# Fitting a minibinder to ribosome-binding factor A

The target is ribosome-binding factor A from a candidate division Zixibacteria bacterium: MKNFNRTDRVKAQMIRDISEYFDTELADKIKGMVTITYVKLSKDLRYASVYFSYLGEEVNRESVYSFMDRHKNNVRAYLGKVMKIRHIPEIIFKFDPSIEEGIRIEQLLHEINNDKRE

The starting design is a minibinder of 93 residues: DEAEEIIKKFEEILKLVEENDDEKYPEPKEFAALVILLEELARYIEVKIRSASSEKRRKYRRYFRRIFLALKNGKNKKSLKEIEKLMREFLSQ

Computed backbone of the complex, before any changes:
């Protein structure tokens, strides 16, 4: 049994709806920019890992994560109101590491260039 | 103007990417540089919108999200040109 198109549509809709709720209700309460980037659904569809990127001061990074985690149940309740599916997964917020990977590569290249003035 | 400097640096990287005839681009170095410029833009937007109405703050965040996702999801010359257009539209607000 395959559900690839349905699963992909649910993930895309979750990203849109979570982003809308965040922009309307939550974004003004944090320092920095948070972007919802993708969603992973568990095989049993009980959990959605919602990945986000944070762009802002490093000292605020952990407090932003804690803020997102504290609001996960409010996000799930909102999804229950706006999504037309019978079972809304529990929300687990996670950092999206792809931005940190890009920054690390640039820092390495910067060190090489400083050693060799071209 | 700080925002204009950020976009100018973005445009410089785009020109380097456009000179490459390979289909796979931006290169990892160029992508990392674009991500760092996006981080600088985010800090600029955060400062700029603190005194704005909440409607205008949402508008600016939506622009930023469009730019960010286009960079993250689209690794091709067309997506990078769309990002440049979005940055220019944002600054014209």
């Amino acid at each position: 049994m395959k559900n690839f198109n349905r699963t992909d549509r649910v993930k895309a809709q979750m990203i849109r709806d979570i982003s809308e709720y965040f922009d309307t209700e939550l974004a003004d309460k944090i320092k920095g920019m948070v972007t919802i980037t993708y969603v992973k659904l568990s095989k049993d569809l009980r959990y959605a890992s919602v990945y986000f990127s944070y762009l802002g001061e490093e000292v605020n990074r952990e407090s932003v994560y804690s803020f997102m985690d504290r609001h996960k149940n409010n996000v799930r309740a909102y999804l229950g109101k706006v999504m037309k599916i019978r079972h809304i997964p529990e929300i687990i917020f996670k950092f999206d590491p792809s931005i940190e990977e890009g920054i690390r590569i640039e820092q390495l290249l910067h060190e090489i260039n400083n050693d060799k003035r071209e | 103007d700080e925002a204009e400097e950020i976009i100018k640096k973005f445009e410089e990287i785009l020109k380097l990417v456009e000179e490459n005839d390979d289909e796979k681009y931006p290169e990892p170095k160029e992508f990392a540089a674009l991500v760092i410029l996006l981080e600088e833009l985010a800090r600029y937007i955060e400062v700029k919108i603190r005194s704005a109405s909440s409607e205008k703050r949402r508008k600016y965040r939506r622009y930023f999200r469009r730019i960010f996702l286009a960079l993250k999801n689209g690794k091709n010359k067309k997506s990078l040109k769309e990002i440049e257009k979005l940055m220019r539209e944002f600054l014209s607000q």

The target site has three parts: an acidic helix bearing E20, D23 and D28, a sheet exposing M33, T35, T37 and L55, and a loop at D96 leading into the C-terminal helix around I99. Binder helix 2 lies along that last helix and reaches the sheet, while binder helix 3 runs from the acidic helix across the sheet to the loop.

All structures and binding effects here come from computation, not experiment. Each mutant is compared with its parent, the best design so far.

## The D96 loop and the helices flanking the sheet

What does K72Y do on binder helix 3? The mutant is predicted to bind better and becomes the parent. Lysine forms a salt bridge with target D96, hydrogen-bonds to S98 and touches T37. Tyrosine hydrogen-bonds to D96 while resting against target T37, D96 and I99, so it probably gains by combining a polar link with broader packing.

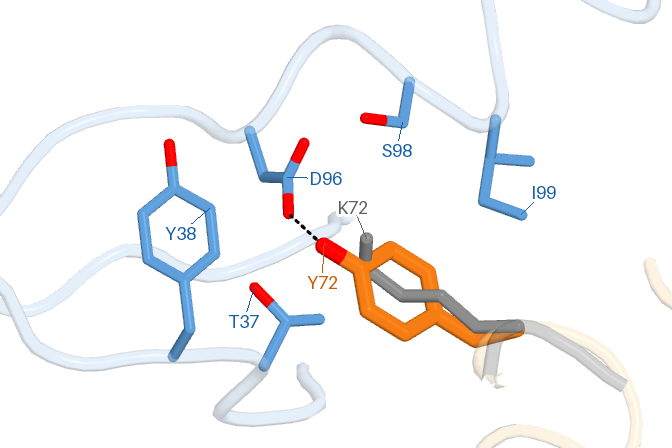
K72Y is shown near target T37, D96, S98 and I99, with the old side chain gray, the new one orange and target residues blue. These views use one predicted model apiece and draw its polar contacts as dashes; the text follows the consensus of the predictions, so the two can differ.

How does F31Y fare on binder helix 2? Predicted binding is about the same, and the parent keeps F31. Phenylalanine lies against target G102, whereas tyrosine only grazes target I99. The added hydroxyl appears to find no useful partner.

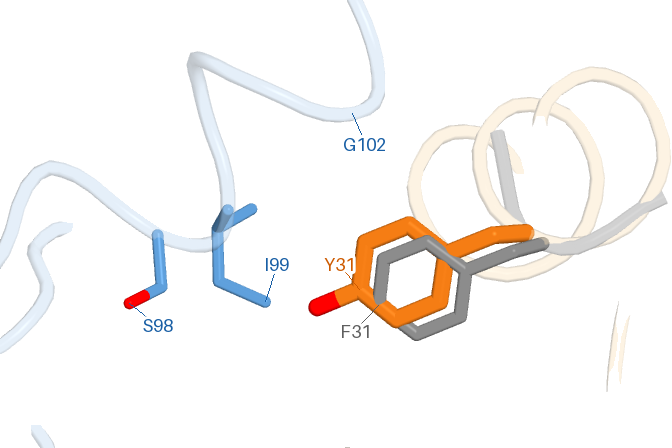
F31Y is shown beside target S98, I99 and G102.

What about V35S+E39K+R65N, spread over both binder helices? This mutant is predicted to bind better, and all three swaps are kept. Binder position 35 moves from target I99 and I103 to G102, and position 39 from target L55 to I103, while binder A42 gains contact with L55.

On helix 3, R65 touches target S19 and forms a salt bridge with D23, whereas the shorter N65 hydrogen-bonds to target T35. An amide suits a threonine hydroxyl, but because the swaps arrive together, none can take the credit alone.

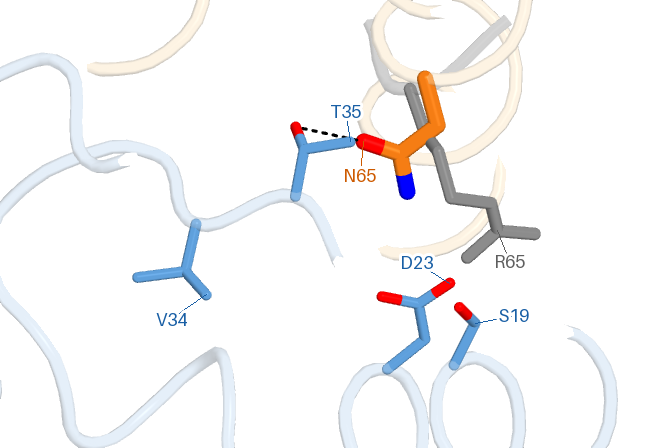
R65N is shown with target S19, D23, V34 and T35.

What follows from Y72E? The mutant is predicted to bind far worse and is set aside. Tyrosine contacts target T37, D96 and S98, but the glutamate version cannot be placed reliably on the target. A likely reason is that it removes the ring and replaces a hydrogen-bond donor with a negative charge beside the acidic D96.

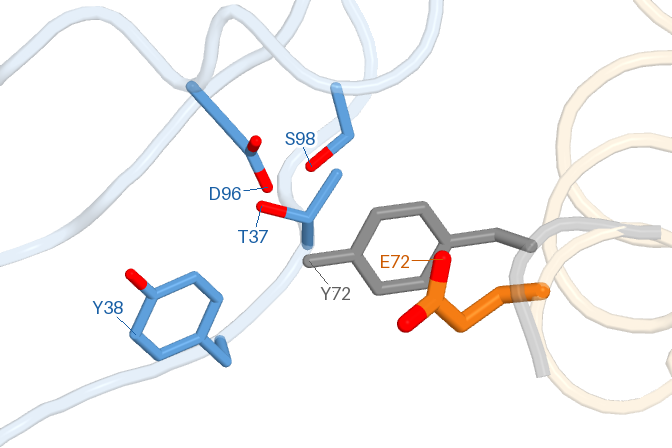
Y72E is laid onto the parent's pose near target T37, D96 and S98.

Does S54R on helix 3 make a difference? It is predicted to bind better and is carried forward. Both serine and arginine merely brush target D28, so direct contact does not explain the gain. Elsewhere, binder R58 and R62 form new salt bridges with target D23. Extra positive charge may help this end of the binder settle against the acidic helix.

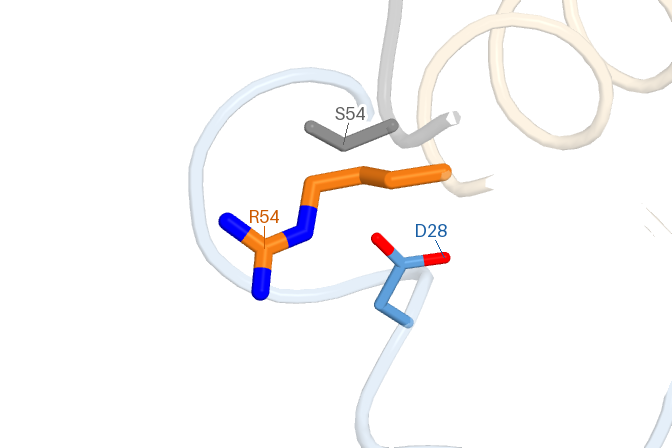
S54R is shown with target D28.

## The sheet and its border with the C-terminal helix

What happens with F68V, further along helix 3? The mutant is predicted to bind worse, so F68 stays. Its ring spans target T35, T37, S53, L55 and I99, of which valine reaches only T35. Binder R58 and R62 also lose their salt bridges to target D23. New contacts from binder S35 and N65 apparently cannot make up the difference.

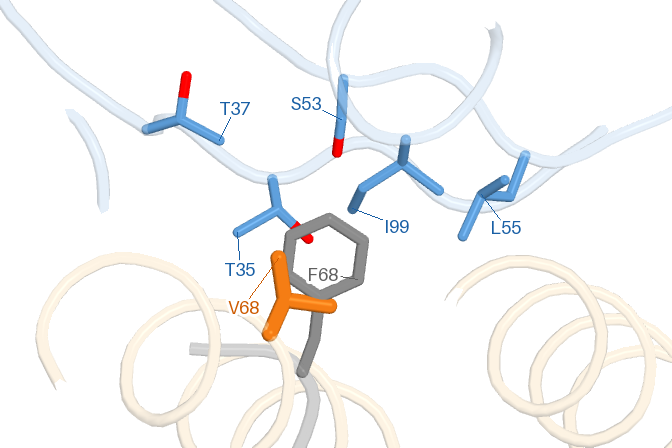
F68V is shown among target T35, T37, S53, L55 and I99.

How does the larger ring of F31W compare? Predicted binding is essentially unchanged, and the swap is not adopted. In this parent, F31 touches target I99, G102, I103 and R104. Tryptophan instead sits against target S98 and I99 and hydrogen-bonds to the S98 backbone, while binder A32 and S35 pick up target I105 and G102, respectively. It looks like an even trade.

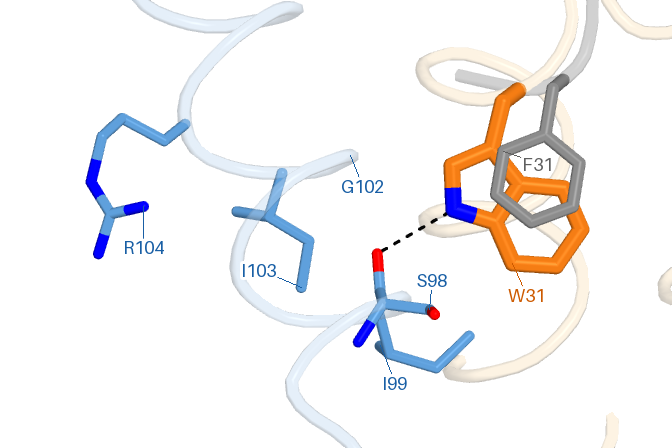
F31W is shown along target S98, I99, G102, I103 and R104.

Where does F64M on helix 3 leave the design? It is predicted to bind much worse and is dropped. F64 rests on target M33, and with methionine no dependable bound arrangement emerges. Both side chains are hydrophobic, which suggests that the flat, rigid ring supplies something a flexible chain cannot.

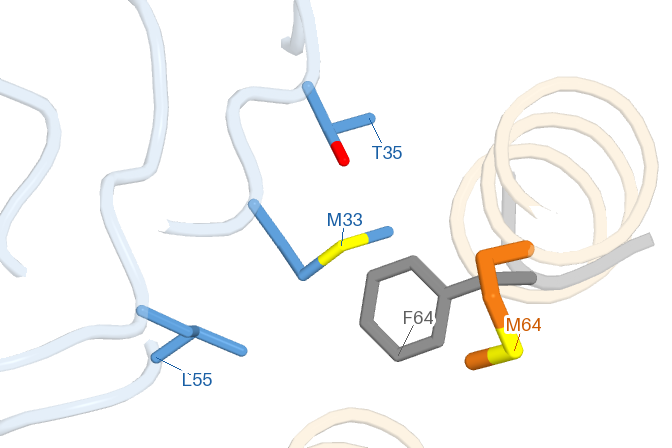
F64M is laid onto the parent's pose beside target M33, T35 and L55.

And F68L, with a side chain longer than valine? This mutant is predicted to bind worse, and the parent stands. Leucine retains target T35 and I99 but misses T37, S53 and L55. Binder N65, L69 and Y72 add contacts on the sheet, while binder R58 loses its salt bridge to target D23. Together, valine and leucine suggest that this patch needs the breadth of a ring.

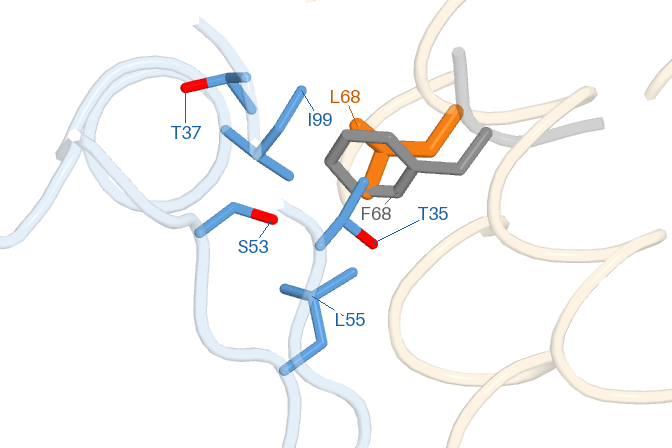
F68L is shown with target T35, T37, S53, L55 and I99.

What is the effect of Y72F, which differs by one hydroxyl? The mutant is predicted to bind far worse and is discarded. Phenylalanine still packs, against target T37, S98 and I99, but the hydrogen bond to target D96 is gone and binder F68 comes away from target L55. Alongside lysine and glutamate, this implies that the position does best with both a ring and a donor for D96.

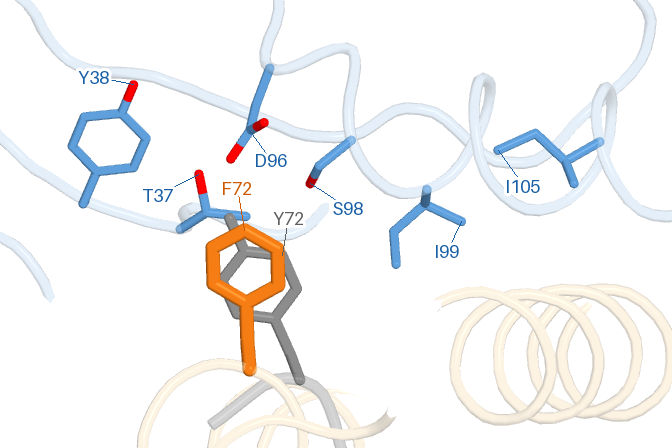
Y72F is shown near target T37, D96, S98 and I99.

## The G32 loop and the acidic helix

How does helix 2 respond to E46P? The design is predicted to bind much worse, so E46 remains. Glutamate hydrogen-bonds to the backbone of target G32, whereas proline makes no lasting contact. Binder I45 loses target M33, and binder R61 gives up packing against target D28 while bonding to D23. Proline lacks a backbone NH, so it may distort the helix as well as remove a hydrogen bond.

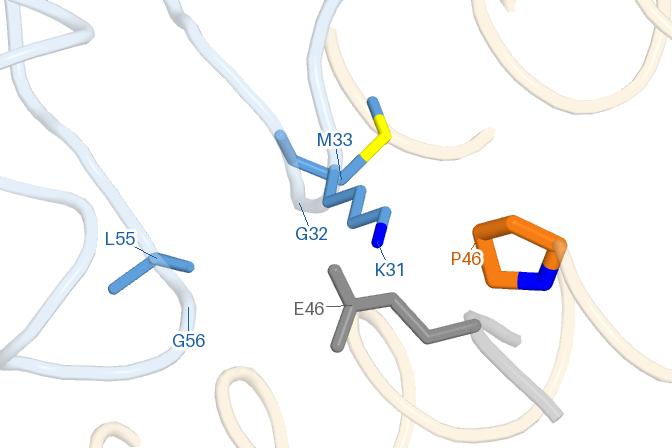
E46P is shown beside target K31, G32, M33 and L55.

What comes of R58K, which keeps a positive charge on helix 3? It is predicted to bind worse and is not kept. Arginine forms a salt bridge with target D23, but lysine only skims target D23 and T24, and binder R62 loses its own bridge to D23. Arginine's longer reach and broad guanidinium group probably matter in addition to its charge.

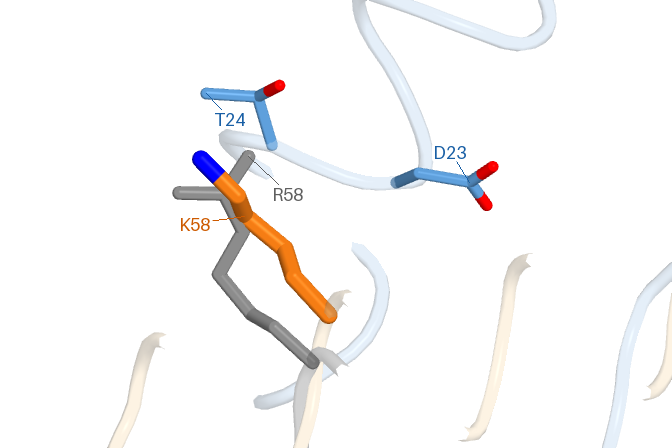
R58K is shown with target D23 and T24.

## Along the C-terminal helix

What does F31N, a small polar swap, bring? The mutant is predicted to bind far worse, and F31 is retained. The ring covers target I99, G102, I103 and R104, while asparagine yields no trustworthy model of the complex. Since tyrosine and tryptophan are tolerated, the position seems to need a large aromatic surface more than one particular ring.

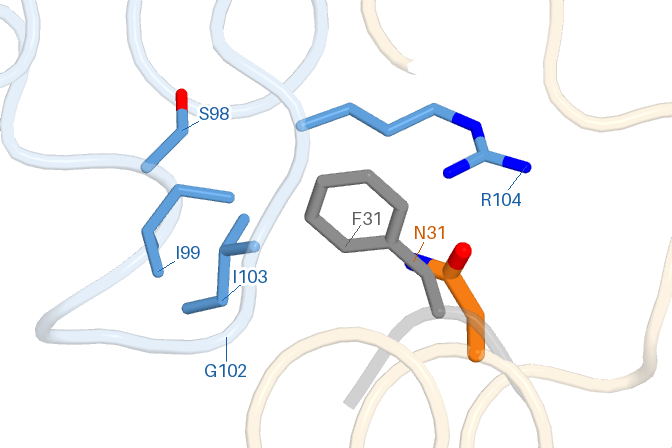
F31N is laid onto the parent's pose along target I99, G102, I103 and R104.

What about P28F, a turn earlier on helix 2? It is predicted to bind worse, so proline stays. P28 scarcely reaches target G102, while phenylalanine lies against target I105 and L109. These added contacts do not explain the result. Binder I45 does lose target M33, so the bulky ring may shift how the helix sits.

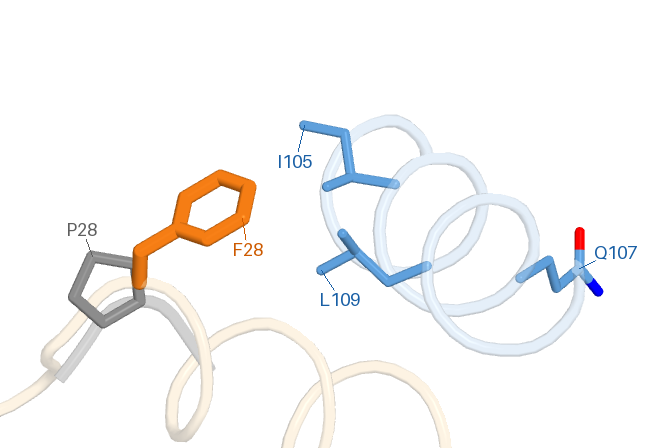
P28F is shown near target I105, Q107 and L109.

## Around target M33

How does R61Q on helix 3 turn out? The mutant is predicted to bind much worse and is left behind. Arginine lies across target A27, D28 and M33 and forms a salt bridge with D28. With glutamine, the binder's placement becomes uncertain. The shorter, neutral side chain cannot make that salt bridge and presumably gives up some packing too.

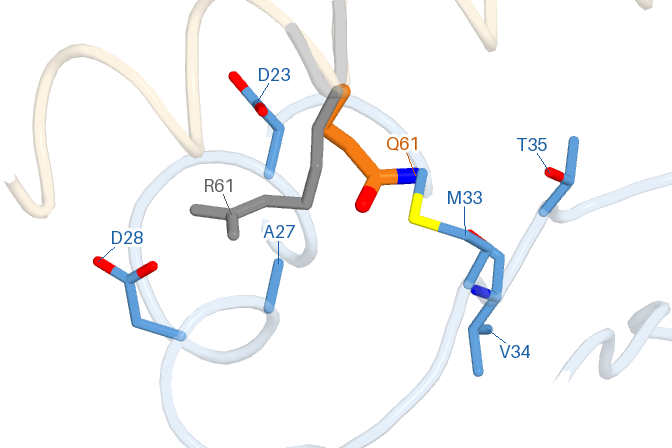
R61Q is laid onto the parent's pose near target D23, A27, D28 and M33.

What does I45T do on helix 2? It is predicted to bind better and becomes the parent. Both isoleucine and threonine touch target M33, so the local contact offers no clear explanation. Binder S35 gains target G102 and I103, while binder R62 loses its salt bridge to target D23. The smaller side chain may let helix 2 seat more closely.

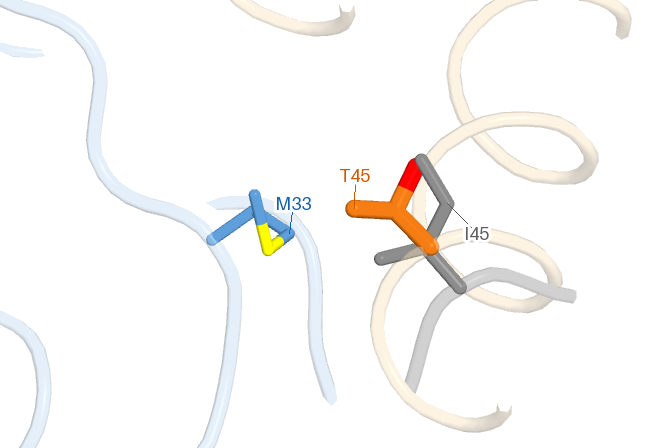
I45T is shown beside target M33.

## The interface as a whole

The best design carries V35S+E39K+I45T+S54R+R65N+K72Y and is predicted to bind far better than the start, with a confidently modelled interface.

Its sequence is: DEAEEIIKKFEEILKLVEENDDEKYPEPKEFAALSILLKELARYTEVKIRSASREKRRKYRRYFNRIFLALYNGKNKKSLKEIEKLMREFLSQ

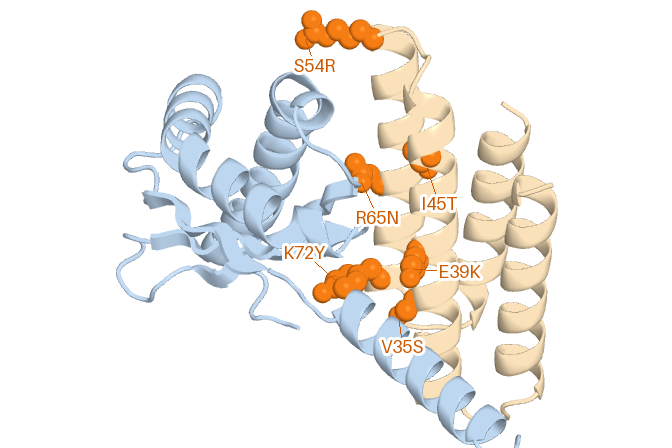
The final complex is shown with the target pale blue, the binder pale orange and the side chains that differ from the start as orange spheres.

The predictions favor an interface built on aromatic binder residues: F68 across the sheet, F64 on target M33, a ring at position 31 against the C-terminal helix, and Y72 offering its hydroxyl to target D96. Facing the acidic helix, they favor arginines, especially binder R58 at target E20 and D23 and binder R61 at target D28, with R54 nearby. They also favor threonine over isoleucine at binder position 45 and keeping E46 at the backbone of target G32. Binder S35, K39 and N65 are supported only as a group.

The swaps to avoid, by these predictions, are non-aromatic replacements for the rings, loss of the Y72 hydroxyl, lysine at 58, glutamine at 61, proline at 46 and phenylalanine at 28.